The target was Protein GrpE.

Target sequence: MDKSSFRIKKHTSNDPSGGSKVKEAKKGSQNPEVELLKNQLARVLADYDNLRKRTDAEKDLWIKFSSQRILTTMLPILDNFESAQKHLNNSGLAIAIGEFKRVFTEEGLEEIVPEVGNTFDNNENEAVEIVEISEQDQDGKIAEVVLSGWKYKGEDSLNEGKLIIRHAKVKVYKAKR

Starting minibinder sequence: SSDEGRELLRQLLDLIKEARESGVSPRIIRVLALAAEALIIAFPDDGGELLDEEEEEELEEIFKDAFSS

Structure prediction before any mutation:
């Protein structure tokens, strides 16, 4: 009976496990072995998802640390580009310098460019030269920015948000006595 | 001077190699490659020999890889 051999397997409710069990119970909830396998599958799927999330987070951290090291190594090269640009005054080089700084900003860095005339602040700046003056009201103020500094933004309040990579290098006024 | 351009470009090529080996963001590689090209253009009157043939081929490959993604 071709009909009975195919349809009986598909329609037969006389499955051995399905006495009091419904058809969905052979594929469903009342078979203890099926429930065990479903629970094992759910656990494996949850474990996989947790591993994937952890692996993705670890990969993101690795990329971030590698980028930070490379960006720090780029800083002296950027300085040399800016020094060369002072005498080359080339528009292509100016664009490249701007792109460096934009990438630094996008990677979480912030340029430290103190304003001339502001009071010197050794938290973010380093005095590399003293300029002697007679004006007492200019004493301790920034005379010139020699080299900009760089810091990480406070991307994470828990991670100090103000990691100085290098201080801005400035000249500072000192009034004579 | 040609010495300044060659030194900067050498430093930049060394950094690009290190950056590619470190698996950094492709954006960093792209900006480094653009900077290398800008250097070559900015120093054309130095006799034009900032890179040897192998270095030129390496930079071209870096450029293709960096901007093909």
């Amino acid at each position: 009976m071709d009909k009975s051999s195919f349809r009986i397997k598909k329609h037969t409710s006389n499955d051995p496990s399905g006495g009091s069990k419904v058809k969905e119970a052979k594929k469903g909830s009342q078979n203890p072995e099926v429930e065990l396998l479903k629970n094992q599958l759910a656990r494996v799927l949850a474990d996989y998802d947790n591993l994937r999330k952890r692996t993705d987070a670890e990969k993101d951290l690795w990329i971030k640390f590698s980028s930070q090291r490379i960006l720090t190594t780029m800083l002296p090269i950027l300085d040399n580009f800016e020094s060369a640009q002072k005498h080359l005054n080339n528009s292509g080089l100016a664009i490249a310098i701007g792109e460096f700084k934009r990438v630094f900003t996008e990677e979480g860095l912030e340029e430290i460019v103190p304003e001339v005339g502001n009071t010197f602040d050794n938290n973010e700046n380093e005095a590399v030269e003293i300029v002697e003056i007679s004006e007492q009201d200019q004493d301790g103020k920034i005379a010139e920015v020699v080299l900009s500094g760089w810091k990480y933004k406070g991307e994470d309040s828990l991670n100090e948000g103000k990691l100085i990579i290098r201080h801005a290098k400035v000249k500072v006024y000192k009034a004579k006595r | 001077s040609s010495d300044e351009g060659r030194e900067l470009l050498r430093q930049l090529l060394d950094l690009i190699k290190e950056a590619r080996e470190s698996g950094v963001s492709p954006r960093i590689i792209r900006v480094l490659a653009l900077a290398a090209e800008a250097l070559i253009i900015a120093f054309p009157d130095d006799g034009g020999e900032l890179l040897d043939e192998e270095e030129e081929e390496e930079l071209e490959e870096i450029f293709k890889d960096a901007f093909s993604s």

Every structure and binding outcome here was predicted by computation, and none was measured in an assay.

## Step 1: Leu34→Ile

We begin on the binder's second helix with Leu34→Ile, where the leucine had no lasting contact with the target. The variant was predicted to bind better and became the running best. Isoleucine made no lasting contact either, so the contacts did not explain the gain.

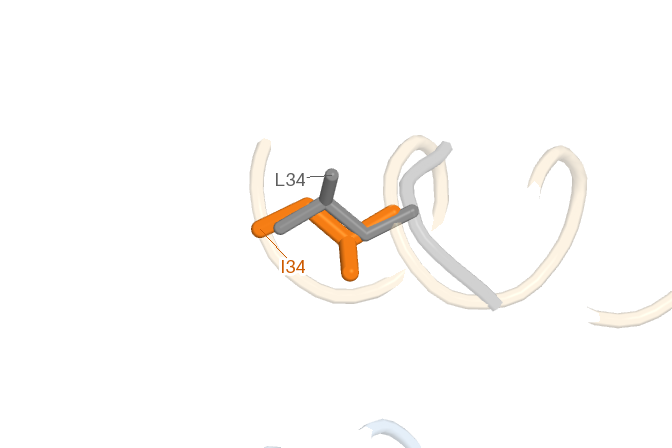
Leu34→Ile, with the old side chain gray and the new one orange; target residues, blue in other close-ups, are too distant to appear. These views use one predicted model apiece and draw its polar contacts as dashes; the text goes by what most predictions agree on, which may be fewer bonds.

## Step 2: Ile28→His

Ile28→His, on the same helix, replaced a side chain resting against the target's Ser67, Leu71 and Glu107. By the score it was far inferior to the running best, and it was dropped. No reliable bound arrangement emerged. A flat, polar ring probably suited the space beside the target's Leu71 less well than a branched hydrocarbon did.

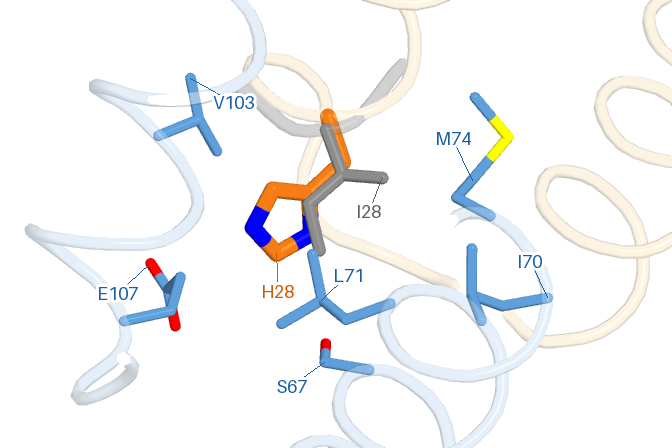
Ile28→His among target residues Ser67, Ile70, Leu71, Met74, Val103 and Glu107.

## Step 3: Leu39→Phe

Farther along that helix, Leu39→Phe changed a residue lying against the target's Phe81. Predicted binding was worse, so leucine stayed. The new ring still met Phe81, but contacts shifted elsewhere, and the binder lost hydrogen bonds to the target's His87 and Asn80. The extra bulk may have altered how the helices sat.

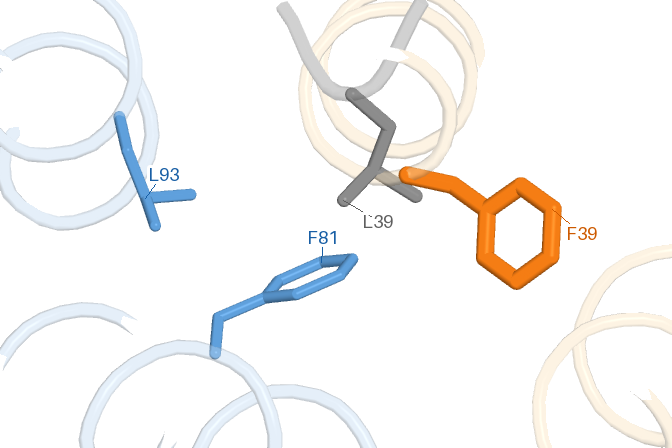
Leu39→Phe beside the target's Phe81 and Leu93.

## Step 4: Positions 4, 12 and 32

This step combined Glu4→Thr and Leu12→Met in the first helix with Leu32→Tyr in the second. Glu4 had hydrogen-bonded to the target's His87, Leu12 had touched its Phe81, and Leu32 its Met74 and Phe100. The combination was predicted to bind far worse and was discarded. The binder could not be placed with confidence. Forcing a large, hydroxyl-bearing tyrosine into a nonpolar patch was one plausible cause, though no replacement was tested alone.

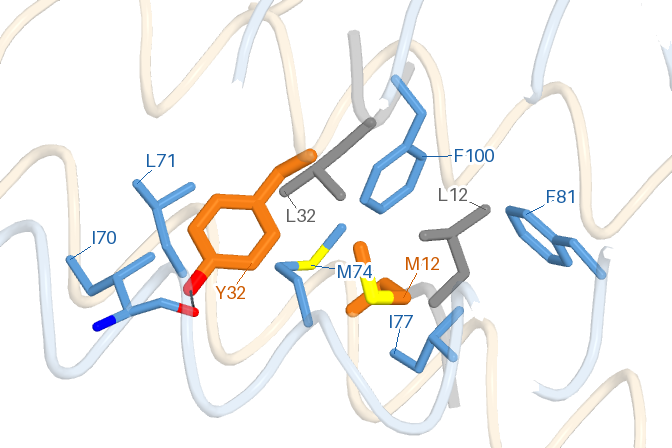
Leu32→Tyr and Leu12→Met, with target residues including Met74, Ile77, Phe81 and Phe100.

## Step 5: Ser25→Ala

In the loop between those helices, Ser25→Ala replaced a serine that only grazed the target's Ser67 and Glu107. The score was about level, and the running best stood. Alanine made a backbone hydrogen bond to the target's Ser67, and the binder apparently had little need for the lost hydroxyl.

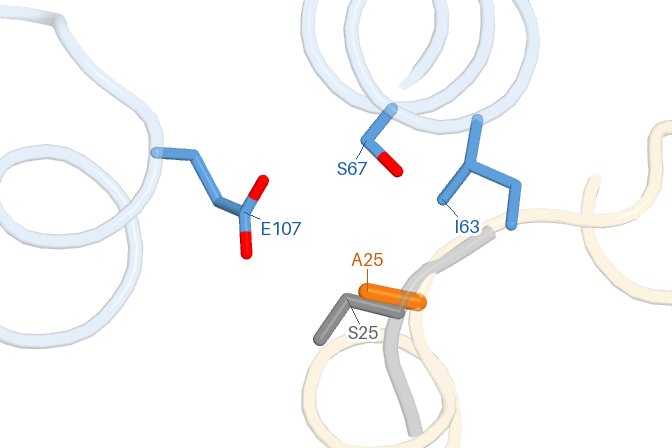
Ser25→Ala near the target's Ile63, Ser67 and Glu107.

## Step 6: Ile28→Leu

Ile28→Leu put an isomer in place of the isoleucine that met the target's Ser67, Leu71 and Glu107. It proved far inferior by the score and was not kept. Leucine touched the target's Met74 instead, the binder shifted, and its Ser22 lost hydrogen bonds to the target's Ser66 and Arg69. Hydrophobicity alone seemed insufficient here: isoleucine branches closer to the backbone, and that shape probably mattered.

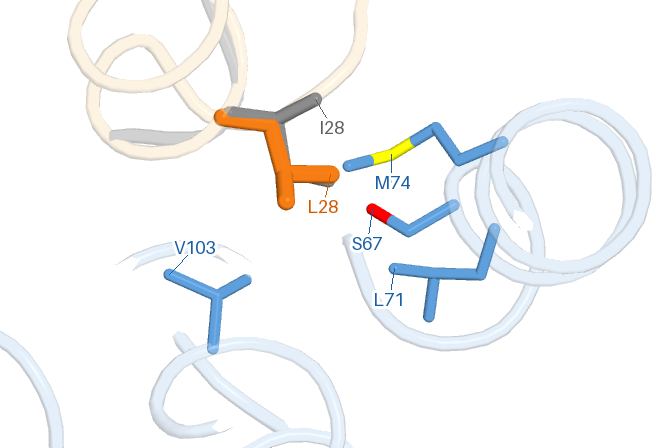
Ile28→Leu with the target's Ser67, Leu71, Met74 and Val103, the old binder superimposed on the new pose.

## Step 7: Positions 18, 19 and 43

Next came Glu18→Arg, Ala19→Val and Phe43→Tyr. In the first helix, Glu18 had formed a salt bridge with the target's Arg69 and, like Ala19, touched its Ile70. Phe43, in a loop, had leaned on the target's Leu88. Predicted binding was far worse, and all three were dropped.

Val19 and Tyr43 kept the old partners, but Arg18 merely brushed the target's Thr73, and the binder's Ser22 lost its hydrogen bonds. Trading a salt bridge for a positive charge near the target's Arg69 was a likely cost, although its share could not be separated.

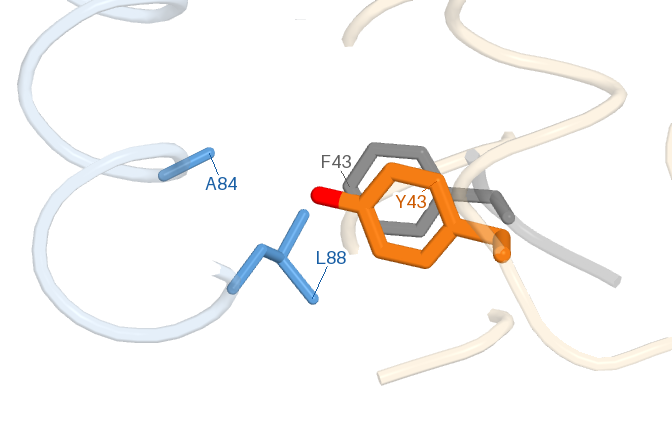
Phe43→Tyr beside the target's Ala84 and Leu88.

## Step 8: Ala19→Ser

Ala19→Ser added a hydroxyl to a small side chain that sat against the target's Ile70. The variant was predicted to bind about as well as the running best, which stayed in place. Serine only skimmed Ile70, while the binder picked up contacts with the target's Ile77 and Leu93 and lost hydrogen bonds to its Asn80 and Ser66. Those changes may have balanced out.

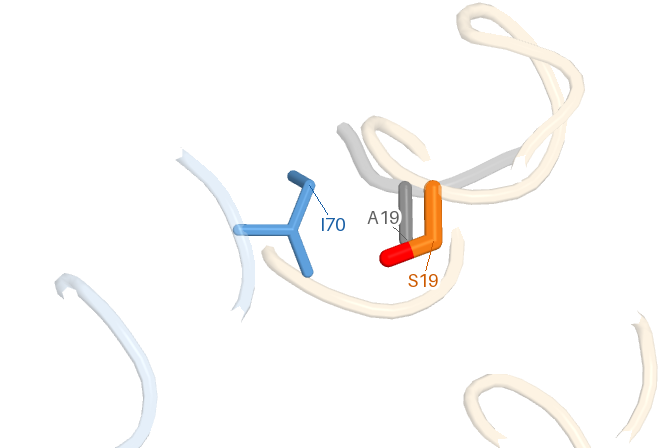
Ala19→Ser next to the target's Ile70.

## Step 9: Positions 8 and 15

Leu8→Gln and Leu15→Phe both fell in the first helix. Leu8 had touched the target's Asn80, and Leu15 had nestled among its Ile70, Thr73, Met74 and Ile77. By the score the pair was far inferior, and both leucines stayed. No dependable pose was found. The ring may have crowded that largely nonpolar site, or glutamine may have made the helix face too polar.

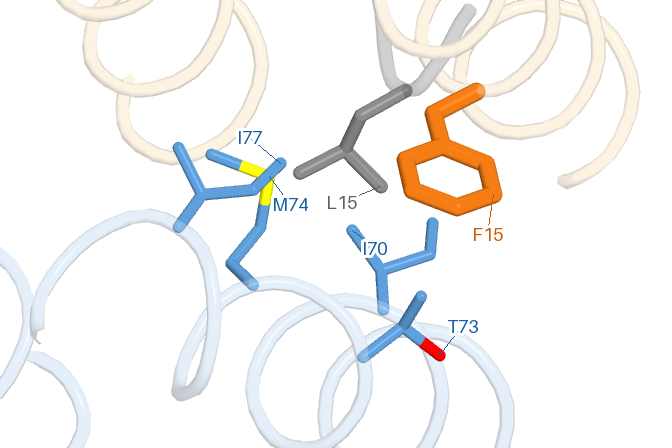
Leu15→Phe among the target's Ile70, Thr73, Met74 and Ile77.

## Step 10: Positions 4, 22 and 39

Glu4→Arg, Ser22→Gln and Leu39→Tyr arrived together. Glu4 had hydrogen-bonded to the target's His87 and Ser22 to its Ser66 and Arg69, while Leu39 had rested on its Phe81. This variant was predicted to bind far worse and was set aside. Its placement was too uncertain to assign contacts. Tyrosine may have repeated the trouble with phenylalanine at position 39, but either of the other replacements could have contributed.

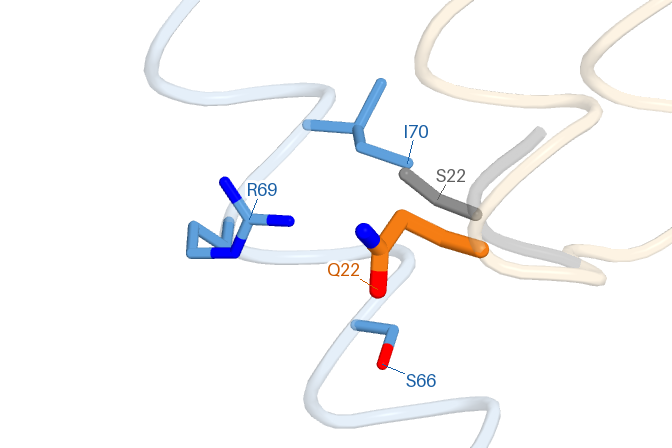
Ser22→Gln with the target's Ser66, Arg69 and Ile70.

## Step 11: Val24→Thr

Val24→Thr changed a loop residue in contact with the target's Ser66, Ser67 and Ile70. Predicted binding was essentially unchanged, and valine was retained. Threonine still reached the last two, although the binder's Ser22 lost its hydrogen bond to the target's Arg69. A similar branched shape probably preserved enough of the packing.

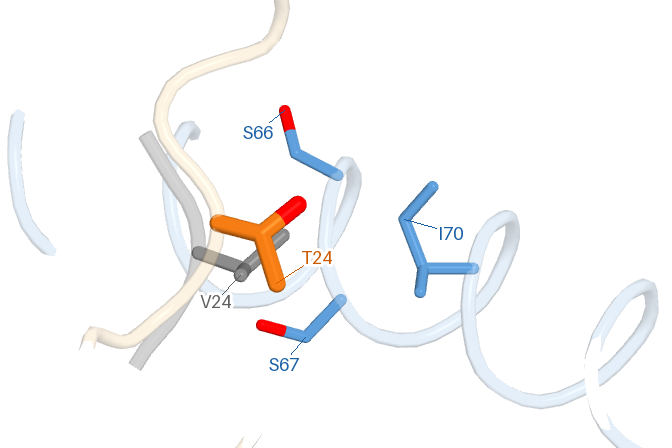
Val24→Thr against the target's Ser66, Ser67 and Ile70.

## Step 12: Positions 27 and 39

Arg27→Glu and Leu39→Ala altered opposite ends of the second helix. Arg27 had formed salt bridges with the target's Glu106 and Glu107, also lying against Glu106 and hydrogen-bonding to its backbone. Leu39 had touched the target's Phe81. The pair was superior by the score, and both entered the running best.

Glu27 found a salt bridge with the target's Arg102, despite the nearby negative charge of its Glu106. Ala39 still met Phe81, and the binder's Leu8 and Leu12 gained packing on the target's Ile77, while hydrogen bonds to its His87 and Asn80 disappeared. The smaller alanine may have let the helices settle, but the gain could not be assigned to either replacement.

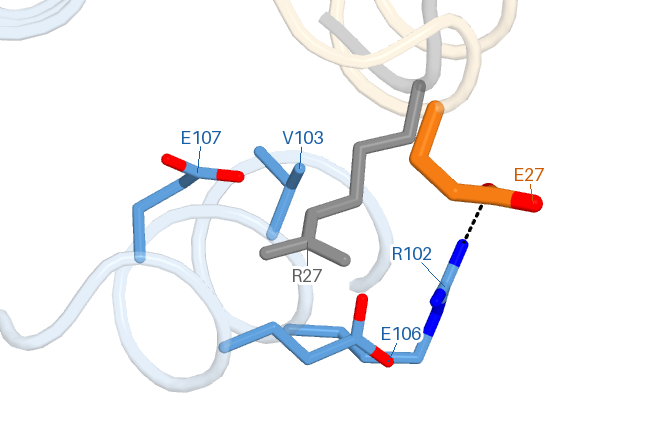
Arg27→Glu near the target's Arg102, Val103, Glu106 and Glu107.

## Step 13: Ile28→Met

Ile28→Met replaced an isoleucine whose steady partner was now the target's Glu107. The variant was predicted to bind worse, so isoleucine remained. Methionine reached the target's Ser67, Ile70 and Leu71 as well, but the binder's Leu15 and Val24 lost their packing on Ile70. The longer, flexible chain may have made its contacts at its neighbors' expense.

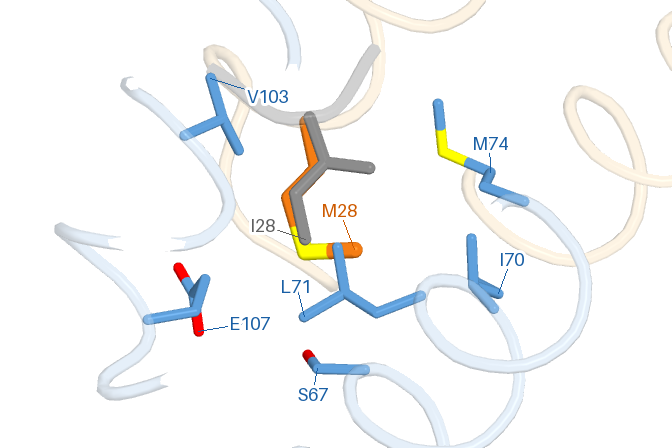
Ile28→Met among the target's Ser67, Ile70, Leu71, Met74, Val103 and Glu107.

## Step 14: Positions 33, 41 and 63

This step joined Ala33→Val and Ile41→Asp in the second helix with Phe63→Ala in the third. Ile41 had grazed the target's Asn90, and the others had no consistent target contact. Predicted binding was better, and all three were carried into the running best. Asp41 likewise only grazed Asn90, and Val33 and Ala63 found no steady partner, so the contacts offered no explanation. An effect on the binder's own fold or surface was possible.

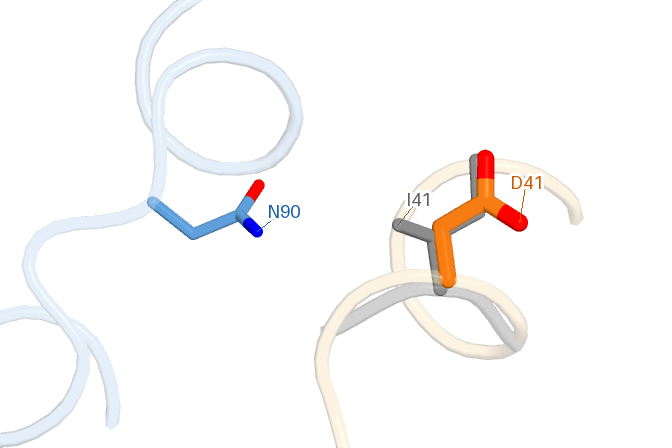
Ile41→Asp beside the target's Asn90.

## Step 15: Positions 11, 15 and 42

Gln11→Asn, Leu15→Ala and Ala42→Gly each shortened a side chain. Gln11 had brushed the target's Ile77, Leu15 had sat against its Ile70, Thr73 and Met74, and Ala42 against its Asn90 and Leu93. The result was far inferior by the score and was discarded. No trustworthy complex was predicted. Losing the leucine's hydrophobic bulk was a likely contributor, though glycine could also have loosened the end of the second helix.

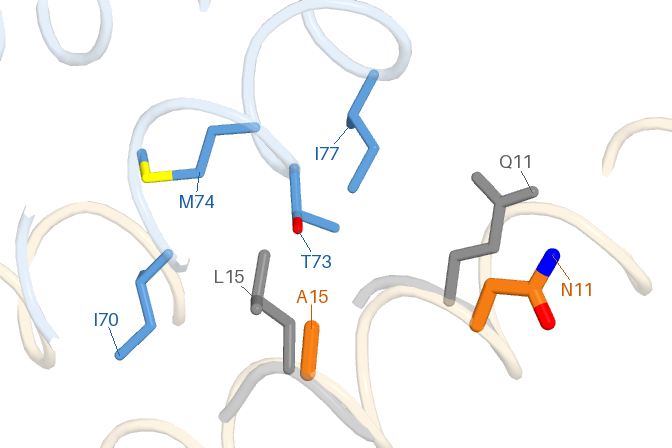
Leu15→Ala and Gln11→Asn with the target's Ile70, Thr73, Met74 and Ile77, the variant superimposed on the earlier design's pose.

## Step 16: Val31→Asn

In the second helix, Val31→Asn replaced a valine tucked against the target's Glu99, Phe100 and Val103. It was predicted to bind worse and was not adopted. Asparagine kept only Val103 of those partners and hydrogen-bonded to the target's Glu106, while the binder's Glu27 lost its salt bridge. The new polar bond apparently did not repay these losses.

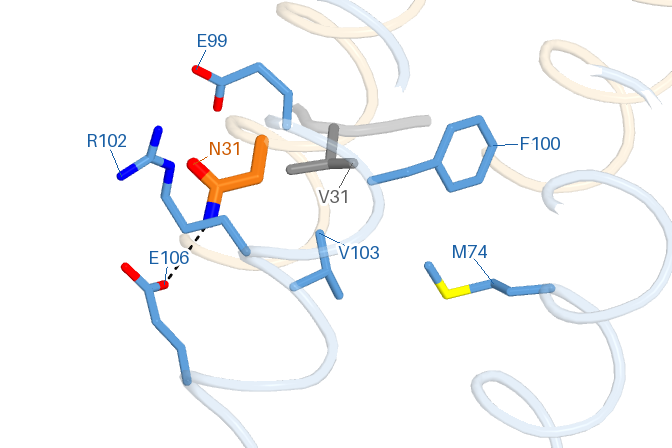
Val31→Asn with target residues including Glu99, Phe100, Val103 and Glu106.

## Step 17: Positions 22, 27 and 35

Here the replacements were Ser22→Phe, Glu27→Arg and Ala35→Gly. Ser22 by now only skimmed the target around Ser66, Glu27 paired with the target's Arg102, and Ala35 touched its Phe81 and Phe100. The score hardly moved, leaving the running best unchanged.

Phe22 lay against the target's Ser66, Arg27 regained salt bridges to its Glu106 and Glu107, and Gly35 kept only glancing contacts. Gains and losses may have cancelled, or each may have been small.

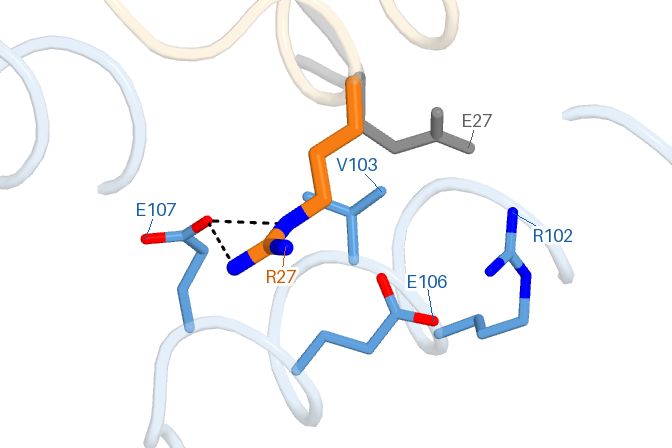
Glu27→Arg near the target's Arg102, Val103, Glu106 and Glu107.

## The overall best and its lessons

The best design came from step 14 and was far superior to the start by the score, with a confidently predicted interface. It carried Arg27→Glu, Ala33→Val, Leu34→Ile, Leu39→Ala, Ile41→Asp and Phe63→Ala.

Final sequence: SSDEGRELLRQLLDLIKEARESGVSPEIIRVLVIAAEAAIDAFPDDGGELLDEEEEEELEEIAKDAFSS

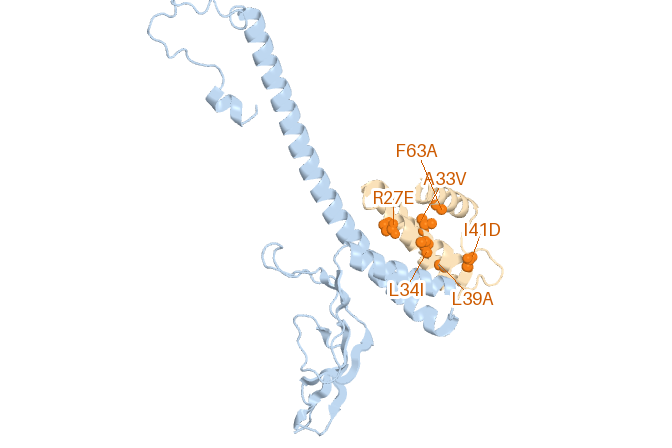
The final complex, with the target pale blue, the binder pale orange and the side chains that differ from the start as orange spheres.

The predictions favored a closely fitted, mostly aliphatic face on two binder helices. On the first, Leu8 and Leu12 covered the target's Ile77 and Phe81, and Leu15 met its Ile70, Thr73 and Met74. On the second, Val31 met the target's Phe100 and Val103, Leu32 its Met74, and small alanines at 35, 38, 39 and 42 fitted around its Phe81 and Leu93. In the loops, Val24 reached the target's Ile70 and Phe43 its Leu88.

At the edges, the favored design paired binder Glu18 with the target's Arg69, while binder position 27 found a salt-bridge partner with either charge. Binder positions 19, 24 and 25 tolerated small changes.

The predictions argued most directly against histidine, leucine or methionine in place of the binder's Ile28, polar asparagine at 31 and bulky phenylalanine at 39. On the weaker evidence of combined replacements, they also disfavored resizing Leu15, putting tyrosine at 32 and reversing the charge at 18.